Engineer: The target is the FDX-ACB domain of the phenylalanine--tRNA ligase beta subunit from Leptospira biflexa serovar Patoc: SHFPQGQLDLSLIMNESDPTESFANLVKTLRIPELESVFVQTIFQGESVGEGKKSVTYRFILMSYDKTFTQDRFKELSDRLVETAKSNGYSLR

The starting antibody Fv is: VH: EVQLVQSGAEVKKPGASVKVSCKASGYILLAYATHWVRQAPGQGLEWIGGIDPYRDTTKYRQKFQGRVTMTADTSTSTVYMELSSLRSEDTAVYYCARSLGDSLTIYGFSALGVWGQGTLVTVSS VL: DVQVTQSPSSLSASVGDRVTITCRSSQSVPDGDAESTLSWYLHKPGKAPQLLIYEVSKRASGVPDRFSGSGSGTDFTLTISSLQPEDFATYYCMQSYYGIFTFGQGTKVEIK

Modelled complex:
Amino acid sequence: SHFPQGQLDLSLIMNESDPTESFANLVKTLRIPELESVFVQTIFQGESVGEGKKSVTYRFILMSYDKTFTQDRFKELSDRLVETAKSNGYSLR
Amino acid sequence: EVQLVQSGAEVKKPGASVKVSCKASGYILLAYATHWVRQAPGQGLEWIGGIDPYRDTTKYRQKFQGRVTMTADTSTSTVYMELSSLRSEDTAVYYCARSLGDSLTIYGFSALGVWGQGTLVTVSS
Amino acid sequence: DVQVTQSPSSLSASVGDRVTITCRSSQSVPDGDAESTLSWYLHKPGKAPQLLIYEVSKRASGVPDRFSGSGSGTDFTLTISSLQPEDFATYYCMQSYYGIFTFGQGTKVEIK
């Protein structure tokens, strides 16, 4: 490894009945070079999220072998993850 | 190392504006919300507002609405707070602080985990 | 507007004492909501504030286990189980509520 292990967290709002693993599994198919693992960090339901909804926080463990994880690369990854979520009926919290 | 380093002390006259900078190192500025908190002499801590550079949103305490502007420059990893129409009661130490969690999570607005060293702004005639 | 009130405003204590500071909010804090929650900070003159407790009861990294937070609804408590010389400071609770942060007025803990 050229760089220390990093992380990126993403919170999505979805229906309370939606399986949490669906998004995690989808992200694994995206072939993100830095991605070592993705898992559910927390699940929350309550007033701030809305009736019938849940907030699921995914943690992505990242490793880069060729350069420091930059602002530009963070934006590229985040935009891709957010767009993937939107395309599958989720929204960014 | 995660650090927030603020610009130096300022002395201003009533009616002027001040712009305080907060330079982040050791983390990706775009990934976290940054908040500003002040403490006037003999007073407690007072939240002014915060900026989420990924969502491109700001929130300000109502009493500062219209007098404060917060901006982020990701190319220099620096957040700015500008306070206009200064009065003597704006004399305070101004702190920037980074959210505990990143801005793509609910933790971006939950707590203030990393703090700058503070900037004294003195408003006197 | 959320209002947050600490009690007491100040106290005097000796090294080794158990110290309890309370925080009351006009807005209820739901269980387990990180966006609508309560945190505690320590502040010494000439230094930046330091996060002690987040999400009501979770200790921040590096914070000694003599500090604990508890509470629910509108009433919250910071407890220092055995006060140390470095713990003489002003303590603040802060409620976050949909992106708006409100600090209590502070509790000054002084050496007796």

Analyst: All structures and binding outcomes here are computed by a model, and none is measured.

Engineer: Number each chain sequentially, with HC and LC marking the binder's heavy and light chains and target residues left unmarked. Would threonine in place of HC Leu29, serine in place of HC Tyr54 and methionine in place of HC Leu104 strengthen the grip?

Analyst: No, the predicted grip is far weaker, so the start remains the current lead. There, HC Tyr54 lies against Ser78 and hydrogen-bonds to Asp79 on a target helix, while HC Leu104 contacts Leu10 and pairs backbones with Ser11. The variant has no reliable placement, so its contacts cannot tell us which swap matters.

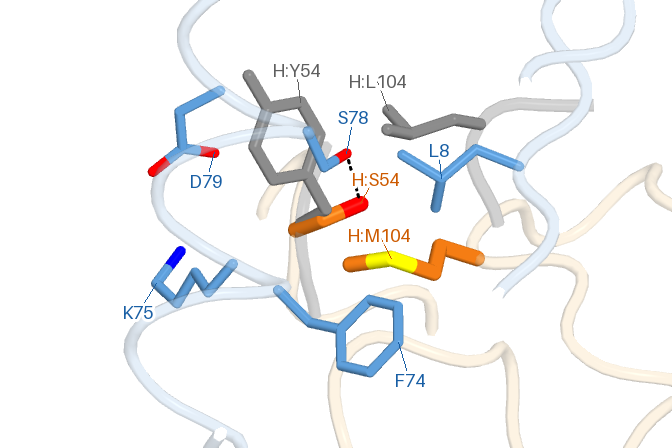
Methionine in place of HC Leu104 and serine in place of HC Tyr54 near Leu8, Ser78 and Asp79, with the old binder overlaid on the new pose (old side chains gray, new orange, target blue). In every panel, a dashed line is a polar contact in that particular model; a bond that most other predictions lack is treated as absent in the text.

Engineer: Will the target be bound less tightly with lysine in place of HC Leu104 and glutamine in place of HC Ile106?

Analyst: No, about equally tightly in the prediction, and neither swap is kept. The lysine trades Leu10 and Ser11 for Leu8, Phe74 and Ser78, perhaps using its long hydrocarbon stem much as leucine would. The glutamine exchanges a backbone bond to Ser11 for one to Arg93.

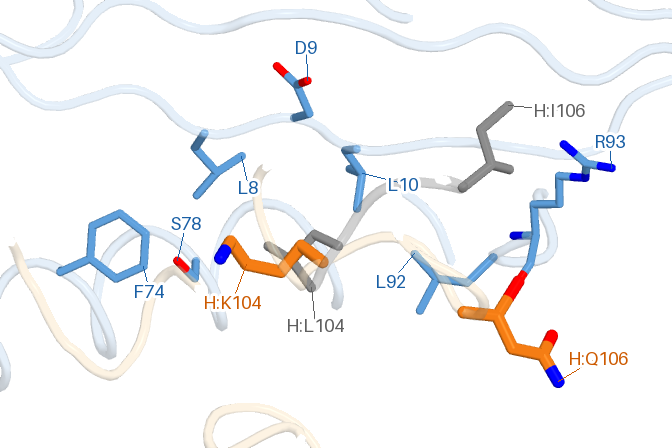
Lysine in place of HC Leu104 and glutamine in place of HC Ile106, with Leu8, Phe74 and Arg93.

Engineer: Suppose tyrosine stands in place of HC Leu29. Is this a poorer binder?

Analyst: Probably, by the prediction, so leucine stays. Either residue only grazes Gln71. Farther away, HC Ile28 leaves Phe69 and HC Leu104 loses Leu10 and Ser11, so any cost seems indirect.

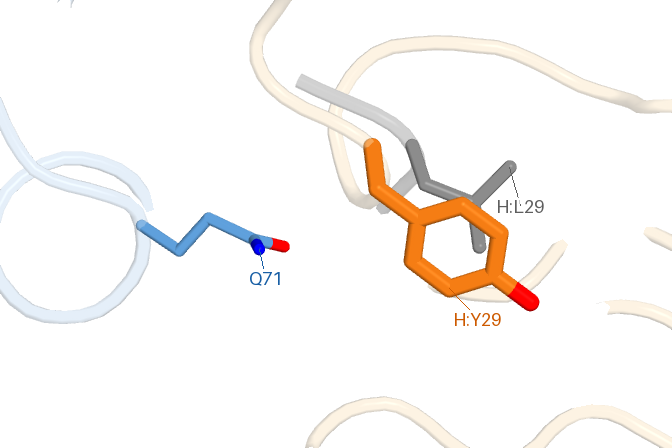
Tyrosine in place of HC Leu29, beside Gln71.

Engineer: Would asparagine in place of HC Thr105, methionine in place of LC Asp31 and tyrosine in place of LC Asp33 strengthen binding?

Analyst: No, modelled binding weakens, and the current lead stands. LC Asp33 forms a salt bridge with Arg93, which the neutral tyrosine gives up while resting against Glu47 and Ser48. That is a plausible cost, though not isolated. The asparagine hydrogen-bonds to Asp9 but leaves Leu10, and LC position 31 only brushes Phe44 either way.

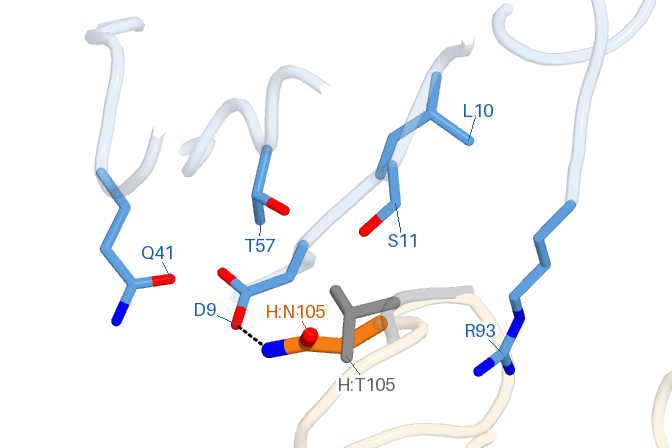
Asparagine in place of HC Thr105, with Asp9, Leu10 and Arg93.

Engineer: Will the target be held less tightly with methionine in place of HC Asp102 and proline in place of LC Ala34?

Analyst: No, it is predicted to be held more tightly, and this becomes the current lead. HC Asp102, in CDR-H3, puts a negative charge close to the target's Asp9. Methionine lies along Gly6, Gln7 and Leu8 and pairs its backbone with Asp9. Relief of repulsion may help, but the proline also adds a contact with Thr42, so the gain belongs to the pair.

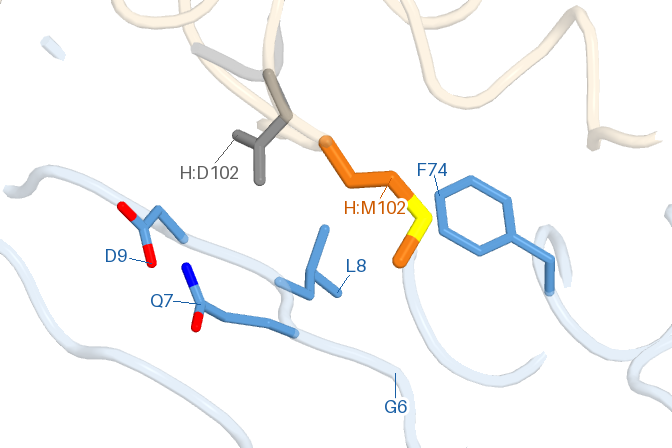
Methionine in place of HC Asp102, with Gly6, Gln7, Leu8 and Asp9.

Engineer: Suppose we have phenylalanine in place of HC Leu29, glycine in place of HC Ala31 and aspartate in place of LC Glu35. Does the binder get poorer?

Analyst: No, it is computed to be slightly better, and all three join the current lead. LC Glu35 merely rests against Arg93 by now, whereas the shorter aspartate makes a salt bridge. Glycine gives up most of alanine's contact with Phe74, which HC Met102 now reaches, and HC position 29 still only skims Gln71. The individual contributions are unresolved.

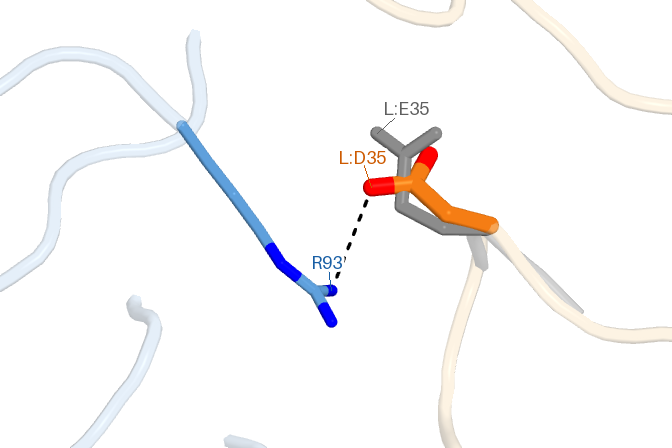
Aspartate in place of LC Glu35, beside Arg93.

Engineer: Would tyrosine in place of HC Leu104, arginine in place of HC Thr105 and glutamine in place of LC Pro34 strengthen the grip?

Analyst: No, the expected grip is far weaker, and none is kept. The tyrosine adds Leu10, Phe74 and Val82 to leucine's contacts, and the glutamine hydrogen-bonds to Gln41. The arginine still bonds to Ser11 but brings a positive charge close to Arg93. That repulsion may outweigh the added contacts.

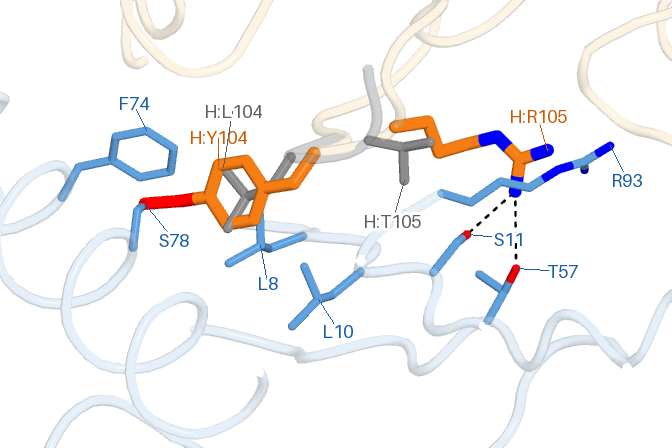
Tyrosine in place of HC Leu104 and arginine in place of HC Thr105, with Leu8, Ser11, Phe74 and Arg93.

Engineer: Will binding be less tight with leucine in place of HC Ile28 and threonine in place of HC Leu30?

Analyst: Yes, less tight in the model, so both are dropped. The new leucine retains Phe69 and Phe74. However, HC Leu30 nestles against Gln71, Phe74 and Lys75 and bonds to Gln71 through its backbone, while threonine scarcely reaches that helix. The shorter, more polar side chain is the likelier cause.

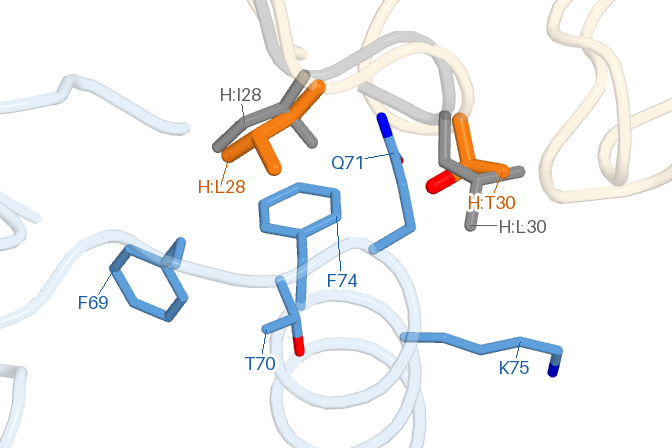
Leucine in place of HC Ile28 and threonine in place of HC Leu30, with Phe69, Gln71, Phe74 and Lys75.

Engineer: Suppose alanine is in place of HC Gly31, phenylalanine in place of HC Arg55 and lysine in place of LC Pro30. Is the binder poorer?

Analyst: Yes, it is predicted to be poorer, and the current lead stays. Alanine regains Phe74, phenylalanine meets Val82 and Leu92 where arginine hardly reaches Leu92, and lysine keeps proline's contact with Phe44. HC Leu104 does lose its backbone bond to Asp9, but the swapped residues' own contacts do not explain the decline.

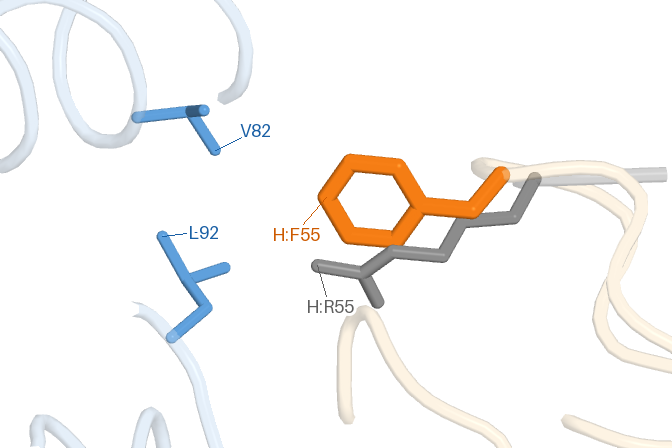
Phenylalanine in place of HC Arg55, with Val82 and Leu92.

Engineer: Would glutamine in place of HC Leu30, tyrosine in place of HC Gly31 and serine in place of LC Tyr98 strengthen binding?

Analyst: No, computed binding is far weaker, so these are set aside. Glutamine loses leucine's hold on the helix, and serine loses Ser48. The new tyrosine bonds to Lys75 and Asp79, but the binder shifts and HC Ile28 leaves Phe69 and Phe74. Possibly a large ring cannot replace glycine here without displacing CDR-H1.

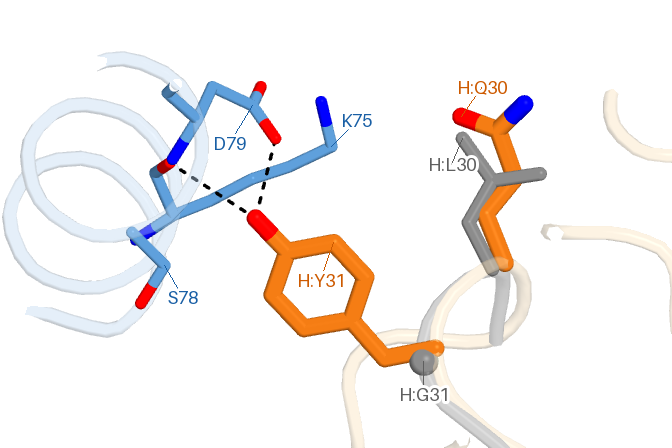
Tyrosine in place of HC Gly31 and glutamine in place of HC Leu30 near Lys75, Ser78 and Asp79, with the old binder overlaid on the new pose.

Engineer: Will the target be bound less tightly with tryptophan in place of HC Gly31, leucine in place of HC Thr105 and tyrosine in place of LC Pro34?

Analyst: Yes, far less tightly by the prediction, and nothing carries forward. No dependable pose emerges. Big rings replace small residues that lightly touch the target, and leucine lacks the hydroxyl of HC Thr105, which bonds to Ser11. Crowding and lost hydrogen bonds are reasonable guesses.

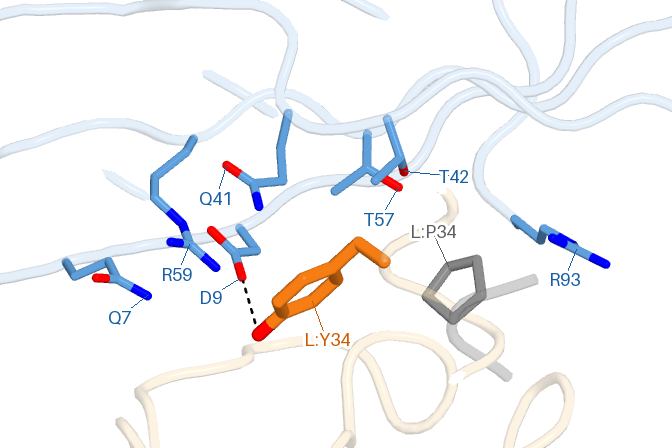
Tyrosine in place of LC Pro34, with Thr42, Thr57 and Arg93.

Engineer: Suppose tyrosine sits in place of HC Arg55. Does that make a poorer binder?

Analyst: No, a slightly better one in the model, and it becomes the current lead. Arginine only brushes Leu92, whereas tyrosine settles against it. An aromatic ring in CDR-H2 plausibly suits that nonpolar neighbour. This hints that the earlier phenylalanine step suffers from its companion swaps, although tyrosine's hydroxyl could also matter.

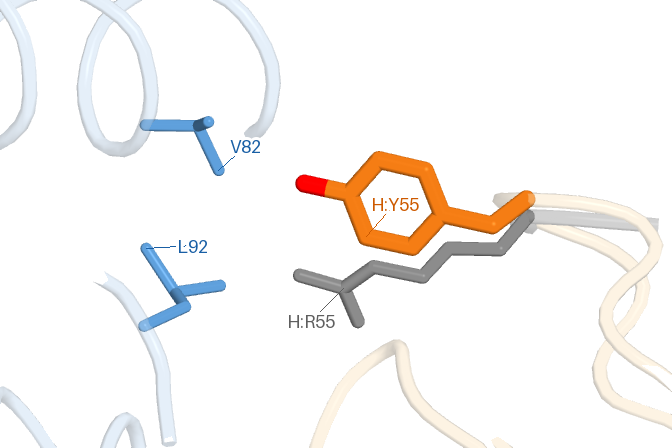
Tyrosine in place of HC Arg55, with Val82 and Leu92.

Engineer: Would phenylalanine in place of HC Ile28 strengthen the grip?

Analyst: No, predicted binding stays roughly where it is, and isoleucine remains. The ring keeps Phe69 and Phe74 and adds Phe3, Thr70 and Gln71. Meanwhile HC Leu30 loses its backbone bond to Gln71 and LC Pro30 leaves Phe44, so gains and losses may cancel.

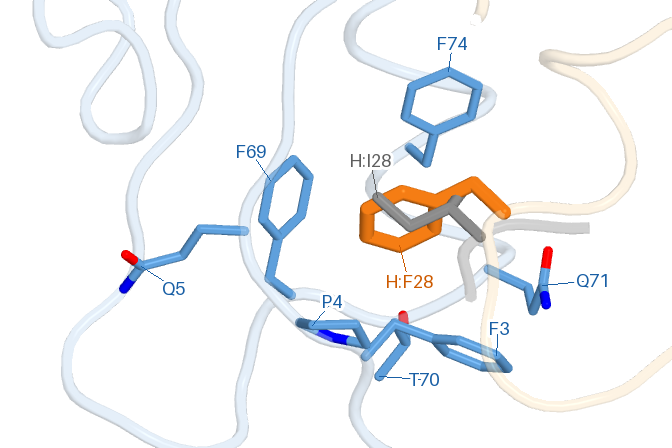
Phenylalanine in place of HC Ile28, with Phe3, Phe69, Gln71 and Phe74.

Engineer: Will the hold be looser with histidine in place of HC Leu30, tryptophan in place of HC Met102 and leucine in place of LC Pro30?

Analyst: Yes, the modelled hold is far looser, so the current lead stands. Histidine loses leucine's contact with Phe74. Tryptophan keeps Leu8, Asp9 and Phe74, and the LC leucine keeps Phe44. Elsewhere, the salt bridge from LC Asp35 to Arg93 and some LC contacts with Ser48 disappear. Tryptophan's bulk might disturb the fit, but no swap is isolated.

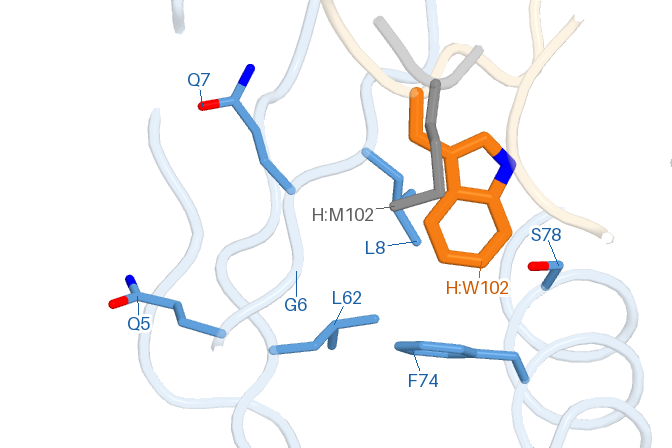
Tryptophan in place of HC Met102, with Gln7, Leu8 and Phe74.

Engineer: Suppose leucine is back in place of HC Phe29. Is the binder poorer?

Analyst: No, it is expected to be about as good, and phenylalanine stays. Both barely reach Gln71. This suggests that the slight gain in the step introducing HC Phe29 owes more to HC Gly31, LC Asp35 or both.

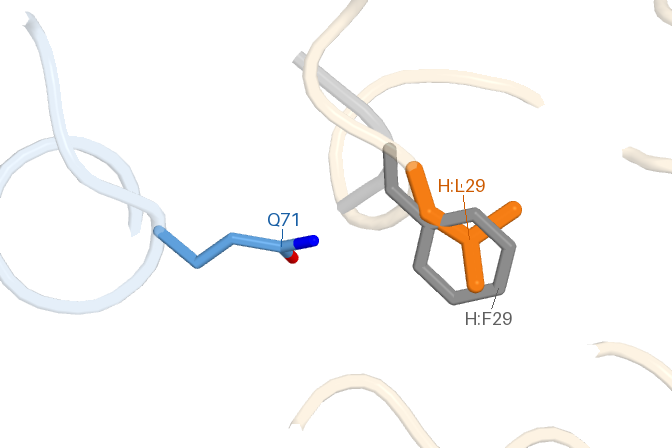
Leucine in place of HC Phe29, beside Gln71.

Engineer: Would leucine in place of HC Phe29, serine in place of HC Met102 and asparagine in place of LC Tyr98 strengthen binding?

Analyst: No, computed binding is about level, and none is adopted. Serine loses Gly6 and Phe74 but keeps Leu8 and the backbone pairing with Asp9. Asparagine lets go of Ser48. In this combination, neither methionine's length nor the tyrosine's contact appears essential, though new HC contacts with Gln71 may compensate.

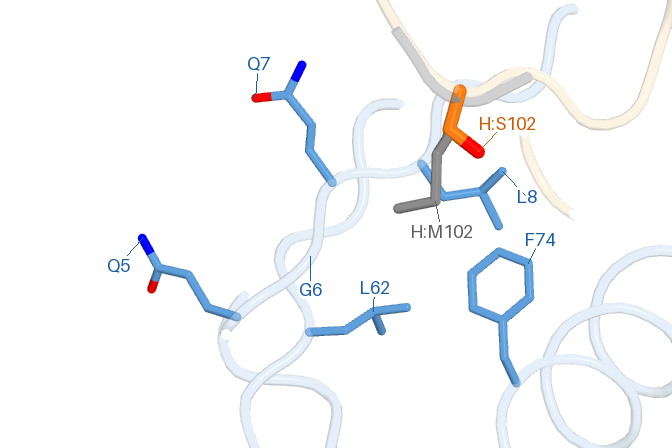
Serine in place of HC Met102, with Gly6, Leu8 and Phe74.

Engineer: Will the target be bound less tightly with threonine in place of HC Tyr54?

Analyst: Yes, less tightly in the prediction, so tyrosine stays. It spans Ser78 and Val82 and hydrogen-bonds to both the backbone and side chain of Asp79. Threonine contacts only Lys75, and seems too short to supply that mix of packing and polar bonding.

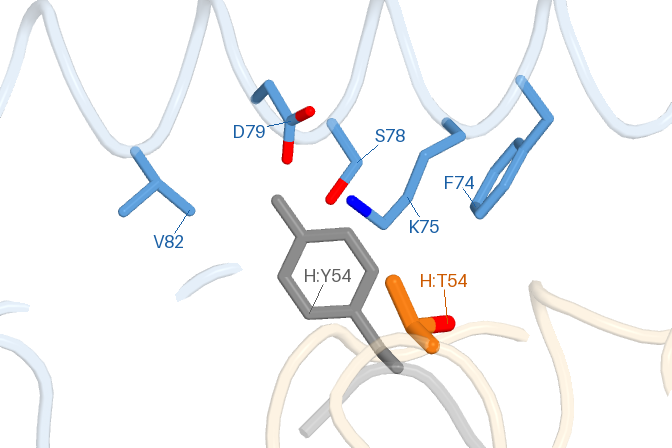
Threonine in place of HC Tyr54, with Lys75, Ser78, Asp79 and Val82.

Engineer: Suppose threonine is in place of HC Met102. Is this a poorer binder?

Analyst: Yes, it is modelled as poorer, and methionine stays. Threonine keeps Leu8, Phe74 and the Asp9 backbone bond, losing Gly6. Lost reach is an unconvincing explanation, since the serine variant also loses Gly6 and holds level. Threonine's branching next to the backbone may fit badly, but the contacts do not settle it.

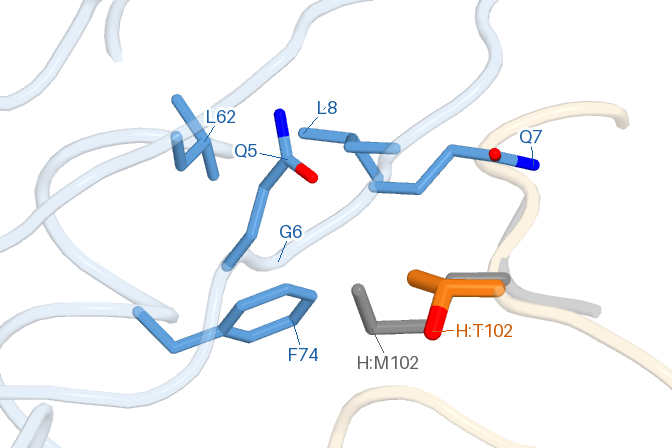
Threonine in place of HC Met102, with Gly6, Leu8 and Phe74.

Engineer: Which design ranks best overall?

Analyst: The one carrying HC Phe29, HC Gly31, HC Tyr55, HC Met102, LC Pro34 and LC Asp35. It is predicted to bind far better than the start, with a confidently modelled interface.

Its sequence is: VH: EVQLVQSGAEVKKPGASVKVSCKASGYIFLGYATHWVRQAPGQGLEWIGGIDPYYDTTKYRQKFQGRVTMTADTSTSTVYMELSSLRSEDTAVYYCARSLGMSLTIYGFSALGVWGQGTLVTVSS VL: DVQVTQSPSSLSASVGDRVTITCRSSQSVPDGDPDSTLSWYLHKPGKAPQLLIYEVSKRASGVPDRFSGSGSGTDFTLTISSLQPEDFATYYCMQSYYGIFTFGQGTKVEIK

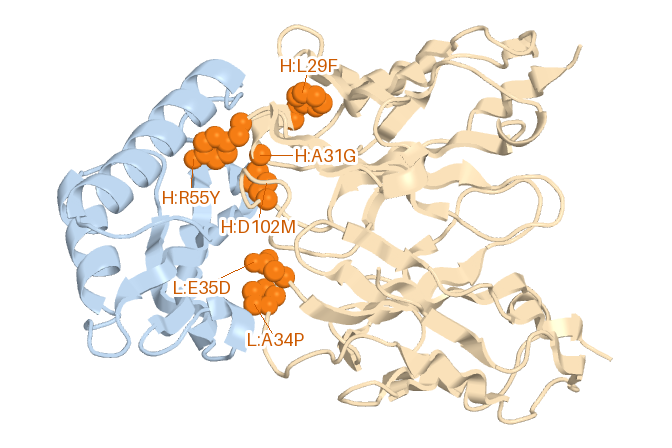
The whole final complex, with the target pale blue, the binder pale orange and side chains that differ from the start as orange spheres.

Engineer: What does this target want from a binder?

Analyst: The predictions favor nonpolar side chains around Phe74. HC Ile28 and HC Leu30 cover it along with Phe69 and Lys75, while HC Met102 and HC Leu104 link it to the strand at Leu8. HC position 102 appears to want an uncharged residue that pairs backbones with Asp9: methionine serves, as does serine in one combination, but threonine falls short.

They also favor tyrosine at HC position 54 for Ser78, Asp79 and Val82 and, more mildly, at HC position 55 for Leu92. On the LC, Asp33 and Asp35 complement the target's Arg93, while LC Pro30 rests on Phe44.

They argue against like charges near Asp9 or Arg93, short residues at HC position 54, polar replacements for HC Leu30 and large rings at HC position 31, although most of those warnings rest on combined swaps. Extra contacts alone do not ensure better predicted binding, so added bulk should leave the existing packing and salt bridges intact.